The target is the nickel transport protein from Ferrimonas.

Target sequence: MITLKRFTVLASLALFSASALAHFPIMECWQSNDKVQCQAGWTDGGPAQNYPVTLYDYDDNQLAEQMTDAKSMVQFDKPDSDYYLLYDPSHETTIEVDGADVMLR

Starting nanobody, numbered sequentially along the chain: QVQLQESGGGLVQAGGSLRLSCAASGSLFGIFYMGWYRQAPGKQRELVAAIYGLGFTDYANSVKGRFTISRDNAANTVYLQMNSLKPEDTAVYYCNVSDVDVDGDTHDYWGQGTQVTVSS

Predicted starting complex, target first:
Amino acid sequence: MITLKRFTVLASLALFSASALAHFPIMECWQSNDKVQCQAGWTDGGPAQNYPVTLYDYDDNQLAEQMTDAKSMVQFDKPDSDYYLLYDPSHETTIEVDGADVMLR
Amino acid sequence: QVQLQESGGGLVQAGGSLRLSCAASGSLFGIFYMGWYRQAPGKQRELVAAIYGLGFTDYANSVKGRFTISRDNAANTVYLQMNSLKPEDTAVYYCNVSDVDVDGDTHDYWGQGTQVTVSS
């Protein structure tokens, strides 16, 4: 009985601390005229520098690939087709941004 | 068009503190980067600290734990709190602001620089 209560309190504190240890890739994209630009990094901080971001059409054909720059930015010409962007720096968690969700800037 | 107003530099004793400010004004549309760089005589300009549009930060190893970058988004102002200053922190400090305009073009703006001198 006592051991379970102590474990429950520790588990609650661990869950709170676990959110602070989250290390997920993040990327946000926007478009300006006929360009699409993204900035990428991680939820626990840190920019993504020199990481590939890949542009696909809806048939999963790779249209382009660009490396994030020193300010964690990447830019593409916006395709005429529907498209999505892929950012997969860890090979464990993939960020996919659908072109339909890319807001005008 | 775009103007950067730097302030907060000066002369300070080793172990002291300074707070740098850089206020950006003018036609700014999509600021995605605000940073502080420094250049000592005879050396290359180096990154000190940066804050990105998504809110994450980056620091030079030599300043981690001593310097803190922050921003006031409403004022388009970036700050550098510099604690536990050392003589090797002596340099001209430059503000850098990067913006994406409505046409999707990126622009880099640089301040005139503010001298920080740390005496031993």

Every structure and every effect on binding described here is computed, not measured.

Problem: Would Y52→L, in the binder's CDR2, be considered an affinity-maturing change?

Solution: No, predicted affinity stays about flat, and the starting design remains the running best. The tyrosine lies against target Q39, P47 and K71 and hydrogen-bonds to Q49, whereas leucine reaches only Q39. New hydrogen bonds from binder T57 and D58 to target G45 and Q49, respectively, may offset the loss.

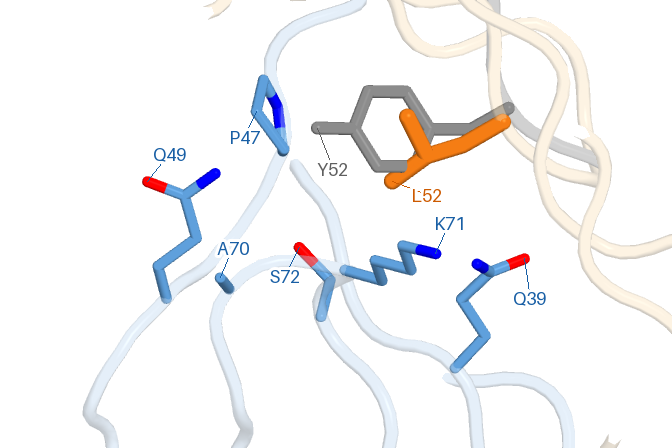
Y52→L near target Q39, P47, Q49 and K71, with the old side chain in gray, the new one in orange and target residues in blue. The close-ups each come from a single predicted structure, whose polar contacts are dashed; the text counts only contacts that most of the models share.

Problem: Determine whether the V100→L candidate retains, exceeds or falls short of the binding of the running best.

Solution: It is predicted to exceed it, so V100→L is carried forward. This CDR3 valine only grazes the target, while leucine, one carbon longer, rests against target Q37 and R105. The extra reach probably fills a gap, although binder F29 gives up its contact with R105.

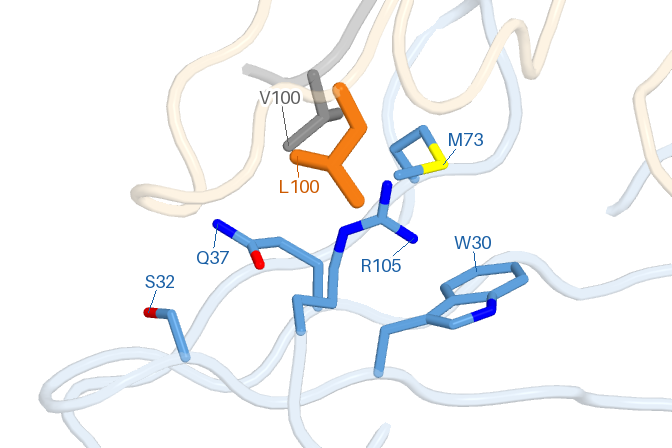
V100→L among target W30, S32, Q37, M73 and R105.

Problem: Is the G30→M candidate better, worse or the same as the running best for binding the target?

Solution: About the same, by prediction, and it is not kept. The CDR1 glycine hardly meets target R105, whereas methionine lies against both that arginine and target W30. Losses elsewhere may cancel the gain: binder L100 leaves target R105, and binder T57 and D58 lose their contacts with target G45 and P47.

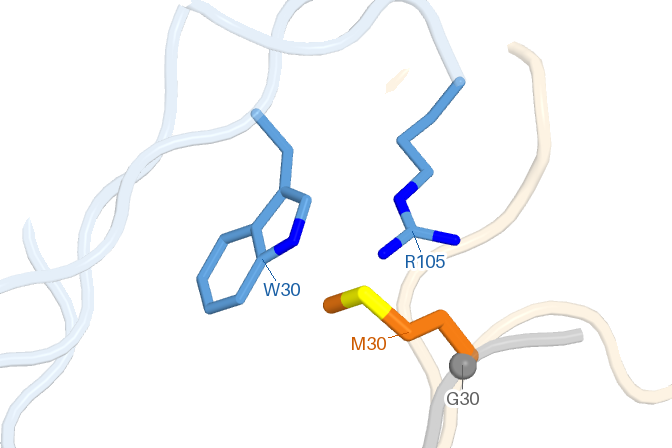
G30→M beside target W30 and R105.

Problem: Does the D58→S candidate outperform the running best at binding?

Solution: No, they are expected to perform alike, and D58 stays. Aspartate and serine at this CDR2 position both sit against target P47, and no other contact changes. The negative charge therefore seems to contribute little here.

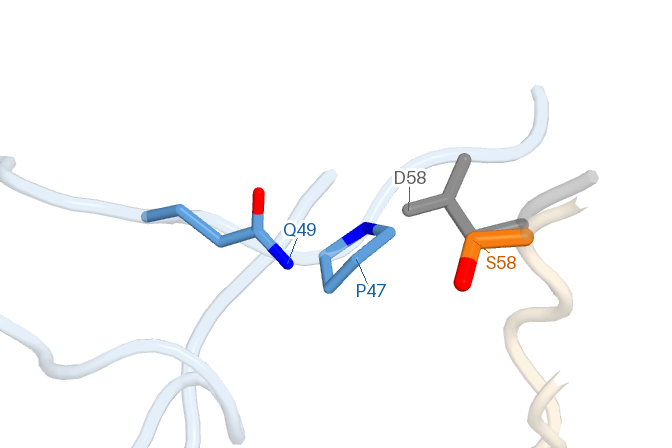
D58→S beside target P47 and Q49.

Problem: Would D101→I count as an affinity-maturing replacement?

Solution: No, it erodes predicted affinity and is dropped. This CDR3 aspartate only brushes target R105, and isoleucine only brushes target S32. The cost may be indirect, since further along the loop binder D103 loses its backbone hydrogen bond to target S32 and binder D105 its salt bridge to target K35.

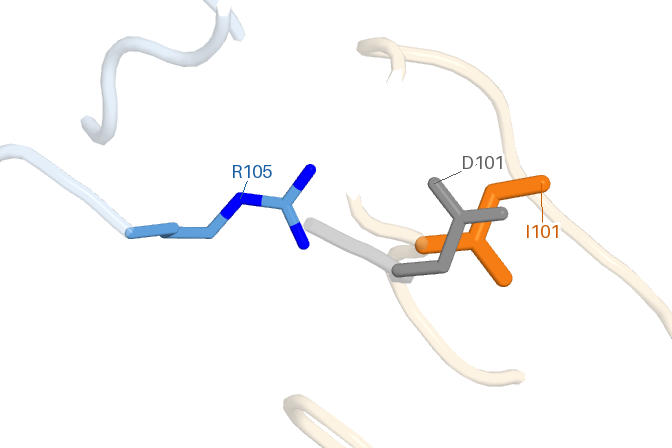
D101→I near target R105.

Problem: Determine whether G104→D retains, exceeds or falls short of the running best's binding.

Solution: Its computed binding falls far short, so G104 stays. Aspartate keeps the glycine's backbone hydrogen bond to target Q37, bonds to S32 and presses against S32 and K35. However, binder T57 and D103 lose backbone hydrogen bonds. Glycine allows backbone shapes that other residues find costly, so the added contacts may come at the price of a strained CDR3.

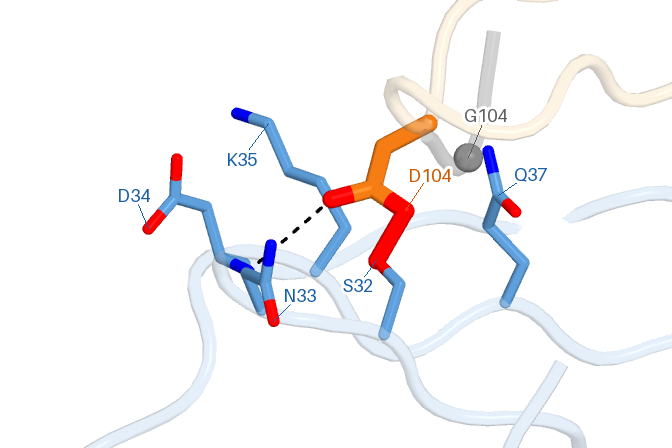
G104→D alongside target S32, N33, D34, K35 and Q37.

Problem: Can you tell me whether G53→L binds better than, worse than or the same as the running best?

Solution: Better, according to the prediction, and G53→L joins V100→L. Leucine preserves the backbone hydrogen bond that this CDR2 glycine makes to target Q39 and adds a side chain against target W30. Covering part of the tryptophan's broad ring with a nonpolar group is the likely benefit.

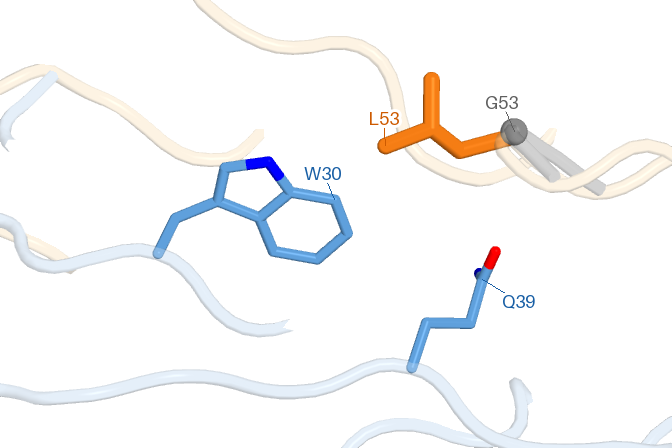
G53→L next to target W30 and Q39.

Problem: Does the Y33→L candidate outperform the running best at binding?

Solution: No, it is predicted to underperform by a wide margin, and Y33 stays. Both side chains touch target K71 from CDR1, but with leucine the hydrogen bonds from binder Y52, N96 and G104 to target Q49, K71 and Q37, respectively, disappear. An aromatic ring suits a lysine's long chain and positive tip, and this one may also keep the surrounding loops in register.

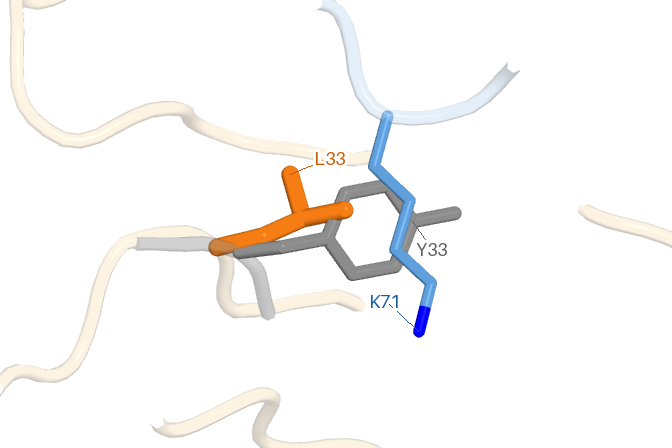
Y33→L beside target K71.

Problem: Would L54→F be considered an affinity-maturing change?

Solution: No, modelled affinity declines, and the candidate is set aside. The CDR2 leucine fits against target E28, W30 and Q39, with a backbone hydrogen bond to Q39. Phenylalanine holds on to E28 and W30 but loses both links to Q39, and binder Y52 loses its bond to target Q49. The rigid ring appears to unseat the loop.

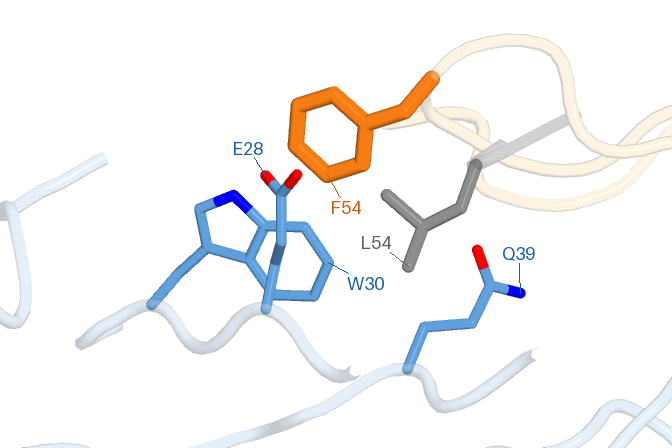
L54→F among target E28, W30 and Q39.

Problem: Determine whether the L54→N candidate retains, exceeds or falls short of the binding of the running best.

Solution: It is expected to fall far short, so L54 remains. Asparagine is close to leucine in size but polar, and of leucine's contacts with target E28, W30 and Q39 it keeps only a faint touch on E28. Taken with phenylalanine, this suggests that the site needs both a nonpolar surface and a suitable shape.

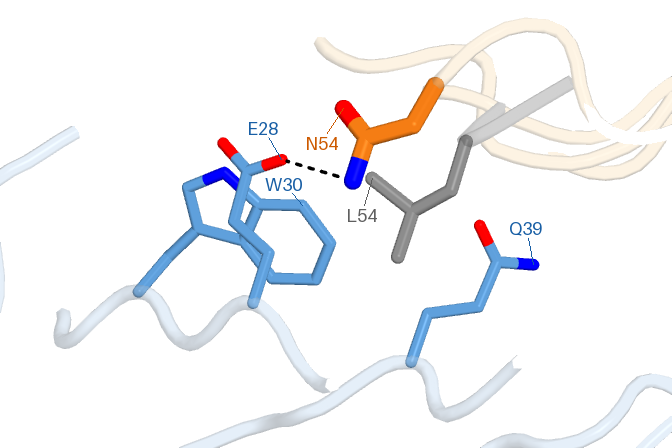
L54→N with target E28, W30 and Q39.

Problem: With L53 now in the binder, is G30→M better, worse or the same as the running best for binding?

Solution: Predicted binding is better, and G30→M is carried forward. Glycine's marginal contact with target R105 gives way to methionine resting on target W30, although binder L100 loses a backbone hydrogen bond to R105. Only G53→L separates this candidate from the earlier, neutral one. Binder L53 also touches target W30, so the two side chains may work together in covering it.

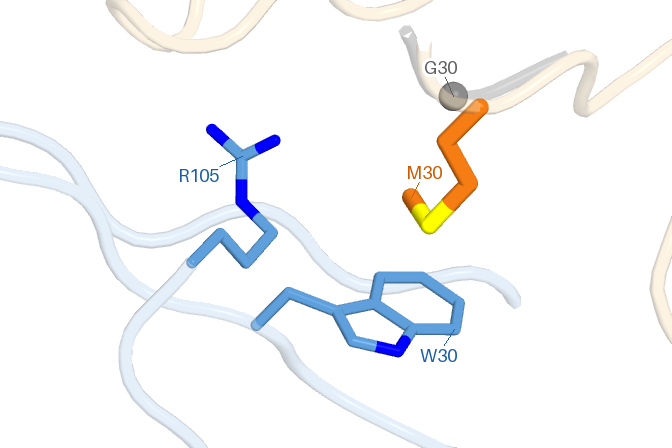
G30→M near target W30 and R105.

Problem: Does Y52→L, made in this newer background, outperform the running best?

Solution: No, their computed binding is again alike, and Y52 stays. Tyrosine now touches target Q39, P47, K71 and S72 and hydrogen-bonds to Q49 and the backbone of A70. Leucine keeps only the Q39 contact. The contacts do not explain why giving up so much costs so little.

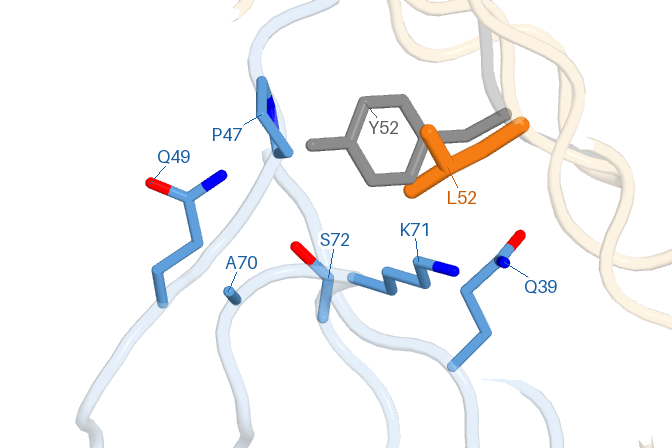
Y52→L among target Q39, P47, Q49, A70, K71 and S72.

Problem: Would Y52→F count as an affinity-maturing replacement?

Solution: No, predicted affinity stays about flat, and the running best is unchanged. Phenylalanine keeps the ring's contacts with target Q39, P47, K71 and S72 but has no hydroxyl for Q49 and A70. Those hydrogen bonds apparently bring little net gain, perhaps because water serves the same groups about as well.

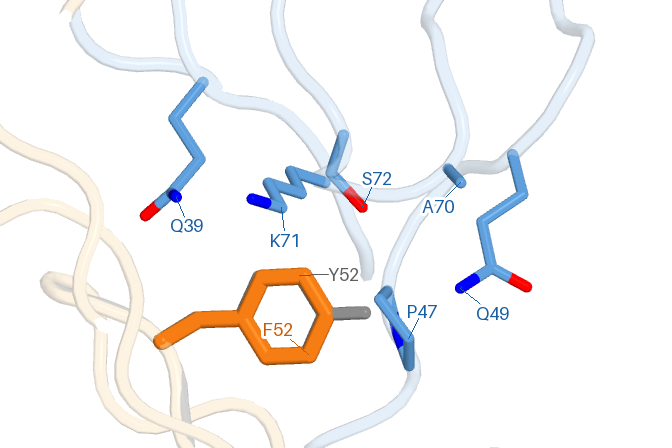
Y52→F among target Q39, P47, Q49, A70, K71 and S72.

Problem: Determine whether L100→I retains, exceeds or falls short of the running best's binding.

Solution: It roughly retains it in the prediction, and L100 stays. Isoleucine still lies against target Q37 but lacks leucine's contact with target R105. An aliphatic side chain of this size reaching Q37 seems to be enough, wherever it branches.

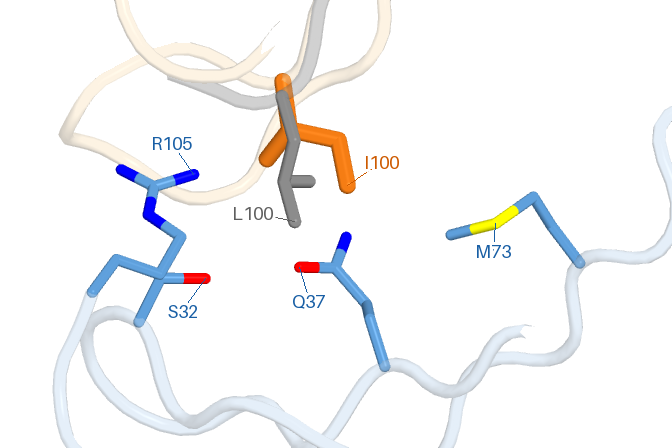
L100→I near target S32, Q37, M73 and R105.

Problem: Is the Y52→I candidate better, worse or the same as the running best for binding the target?

Solution: Far worse, as computed, and it is discarded. Of tyrosine's partners, isoleucine keeps only target Q39, while binder L54 and F56 both come away from that residue. Leucine is tolerated with the same lone contact, so the missing ring is unlikely to be the cause. Isoleucine branches right next to the backbone, which may distort CDR2.

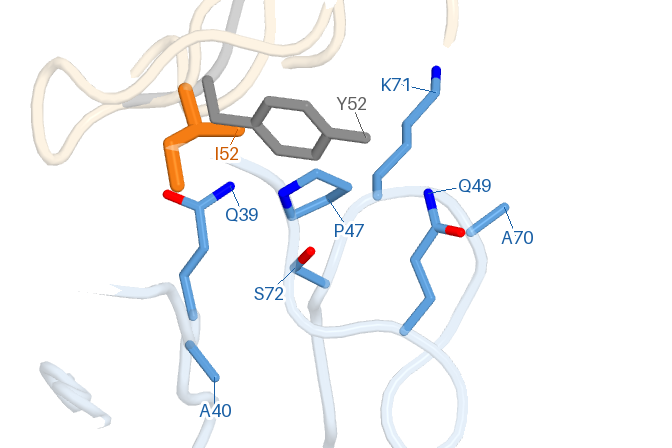
Y52→I with target Q39, A40, P47, Q49, A70, K71 and S72.

Problem: Does the F56→Y candidate outperform the running best at binding?

Solution: No, it is predicted to underperform, and F56 stays. This CDR2 phenylalanine nestles among target I26, Q39, A40, G41, G45, G46 and P47, of which tyrosine keeps only I26 and G41. Glycines let a ring come very close to the target's backbone, probably leaving no room for a hydroxyl. Binder Y52 also loses its hydrogen bonds.

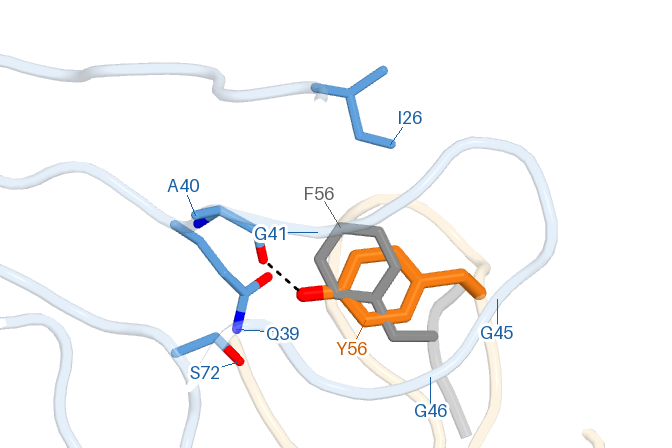
F56→Y near target I26, Q39, A40, G41, G45 and G46.

Problem: Would L100→Y be considered an affinity-maturing change?

Solution: No, it erodes modelled affinity and is not kept. Tyrosine retains leucine's contact with target Q37 and trades R105 for M73. Meanwhile, binder G104 loses its backbone hydrogen bond to target Q37, and binder D105 its salt bridge to target K35. The larger ring may push CDR3 out of place.

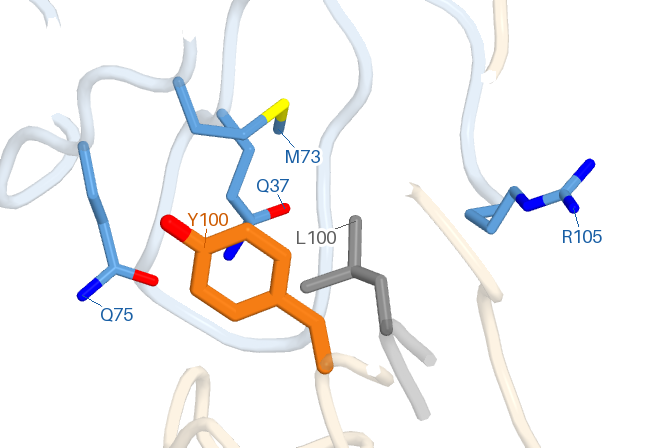
L100→Y among target Q37, M73, Q75 and R105.

Problem: Determine whether the F29→S candidate retains, exceeds or falls short of the binding of the running best.

Solution: It is expected to exceed it, and F29→S is kept. The CDR1 phenylalanine leans on target R105, whereas serine hydrogen-bonds to it, and binder L100 regains its backbone hydrogen bond to the same arginine. A small polar residue may leave the arginine better placed to engage both loops.

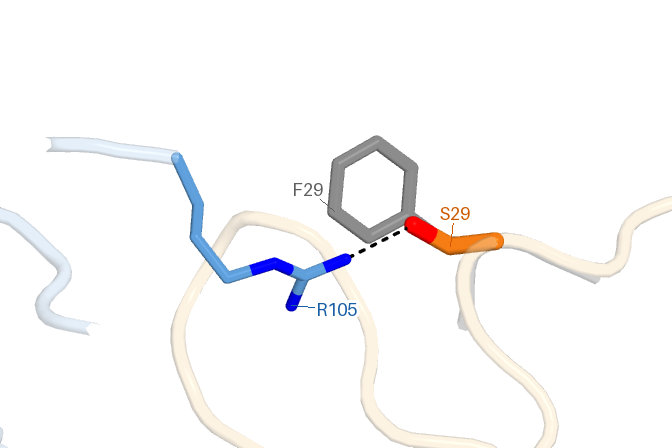
F29→S beside target R105.

The best design overall is F29→S/G30→M/G53→L/V100→L. It is predicted to bind far better than the starting nanobody, and its interface is modelled with confidence.

Final sequence: QVQLQESGGGLVQAGGSLRLSCAASGSLSMIFYMGWYRQAPGKQRELVAAIYLLGFTDYANSVKGRFTISRDNAANTVYLQMNSLKPEDTAVYYCNVSDLDVDGDTHDYWGQGTQVTVSS

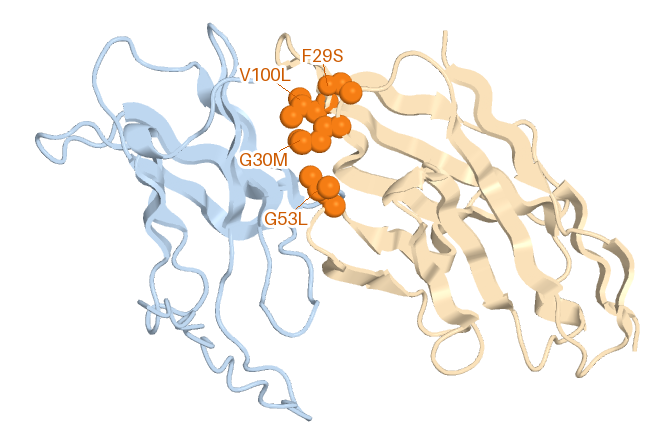
The whole final complex, with the target in pale blue, the binder in pale orange and the side chains of F29→S/G30→M/G53→L/V100→L as orange spheres.

What, then, does this target want from a binder? The predictions favor nonpolar side chains around target W30, supplied by binder L53 and M30, with the methionine helping only once the leucine is present. Near target Q37 they favor a medium aliphatic residue at binder position 100, where leucine and isoleucine both serve, valine seems too short and tyrosine too bulky. Facing target R105, they prefer a small hydrogen-bonding serine to phenylalanine at binder position 29.

These gains rest on contacts present from the start. Target Q39 takes backbone hydrogen bonds from binder positions 32, 53 and 54. Target K71 is held by the rings of binder F32 and Y33, hydrogen bonds from binder N96 and S98, and a salt bridge with binder D108, while target K35 pairs with binder D105. Within the binder, the predictions favor keeping the aromatic Y33, the aliphatic L54, the plain ring of F56, and D101 and G104 in CDR3. There is more freedom at position 58, which accepts serine, and at 52, which accepts phenylalanine or leucine.

The binder replacements that the predictions advise against are isoleucine at 52 or 101, leucine at 33, a polar or aromatic residue at 54, tyrosine at 56 or 100, and aspartate at 104. Each of these also costs contacts elsewhere in the interface, so a side chain is best judged by what happens to its neighbors as well as by what it touches.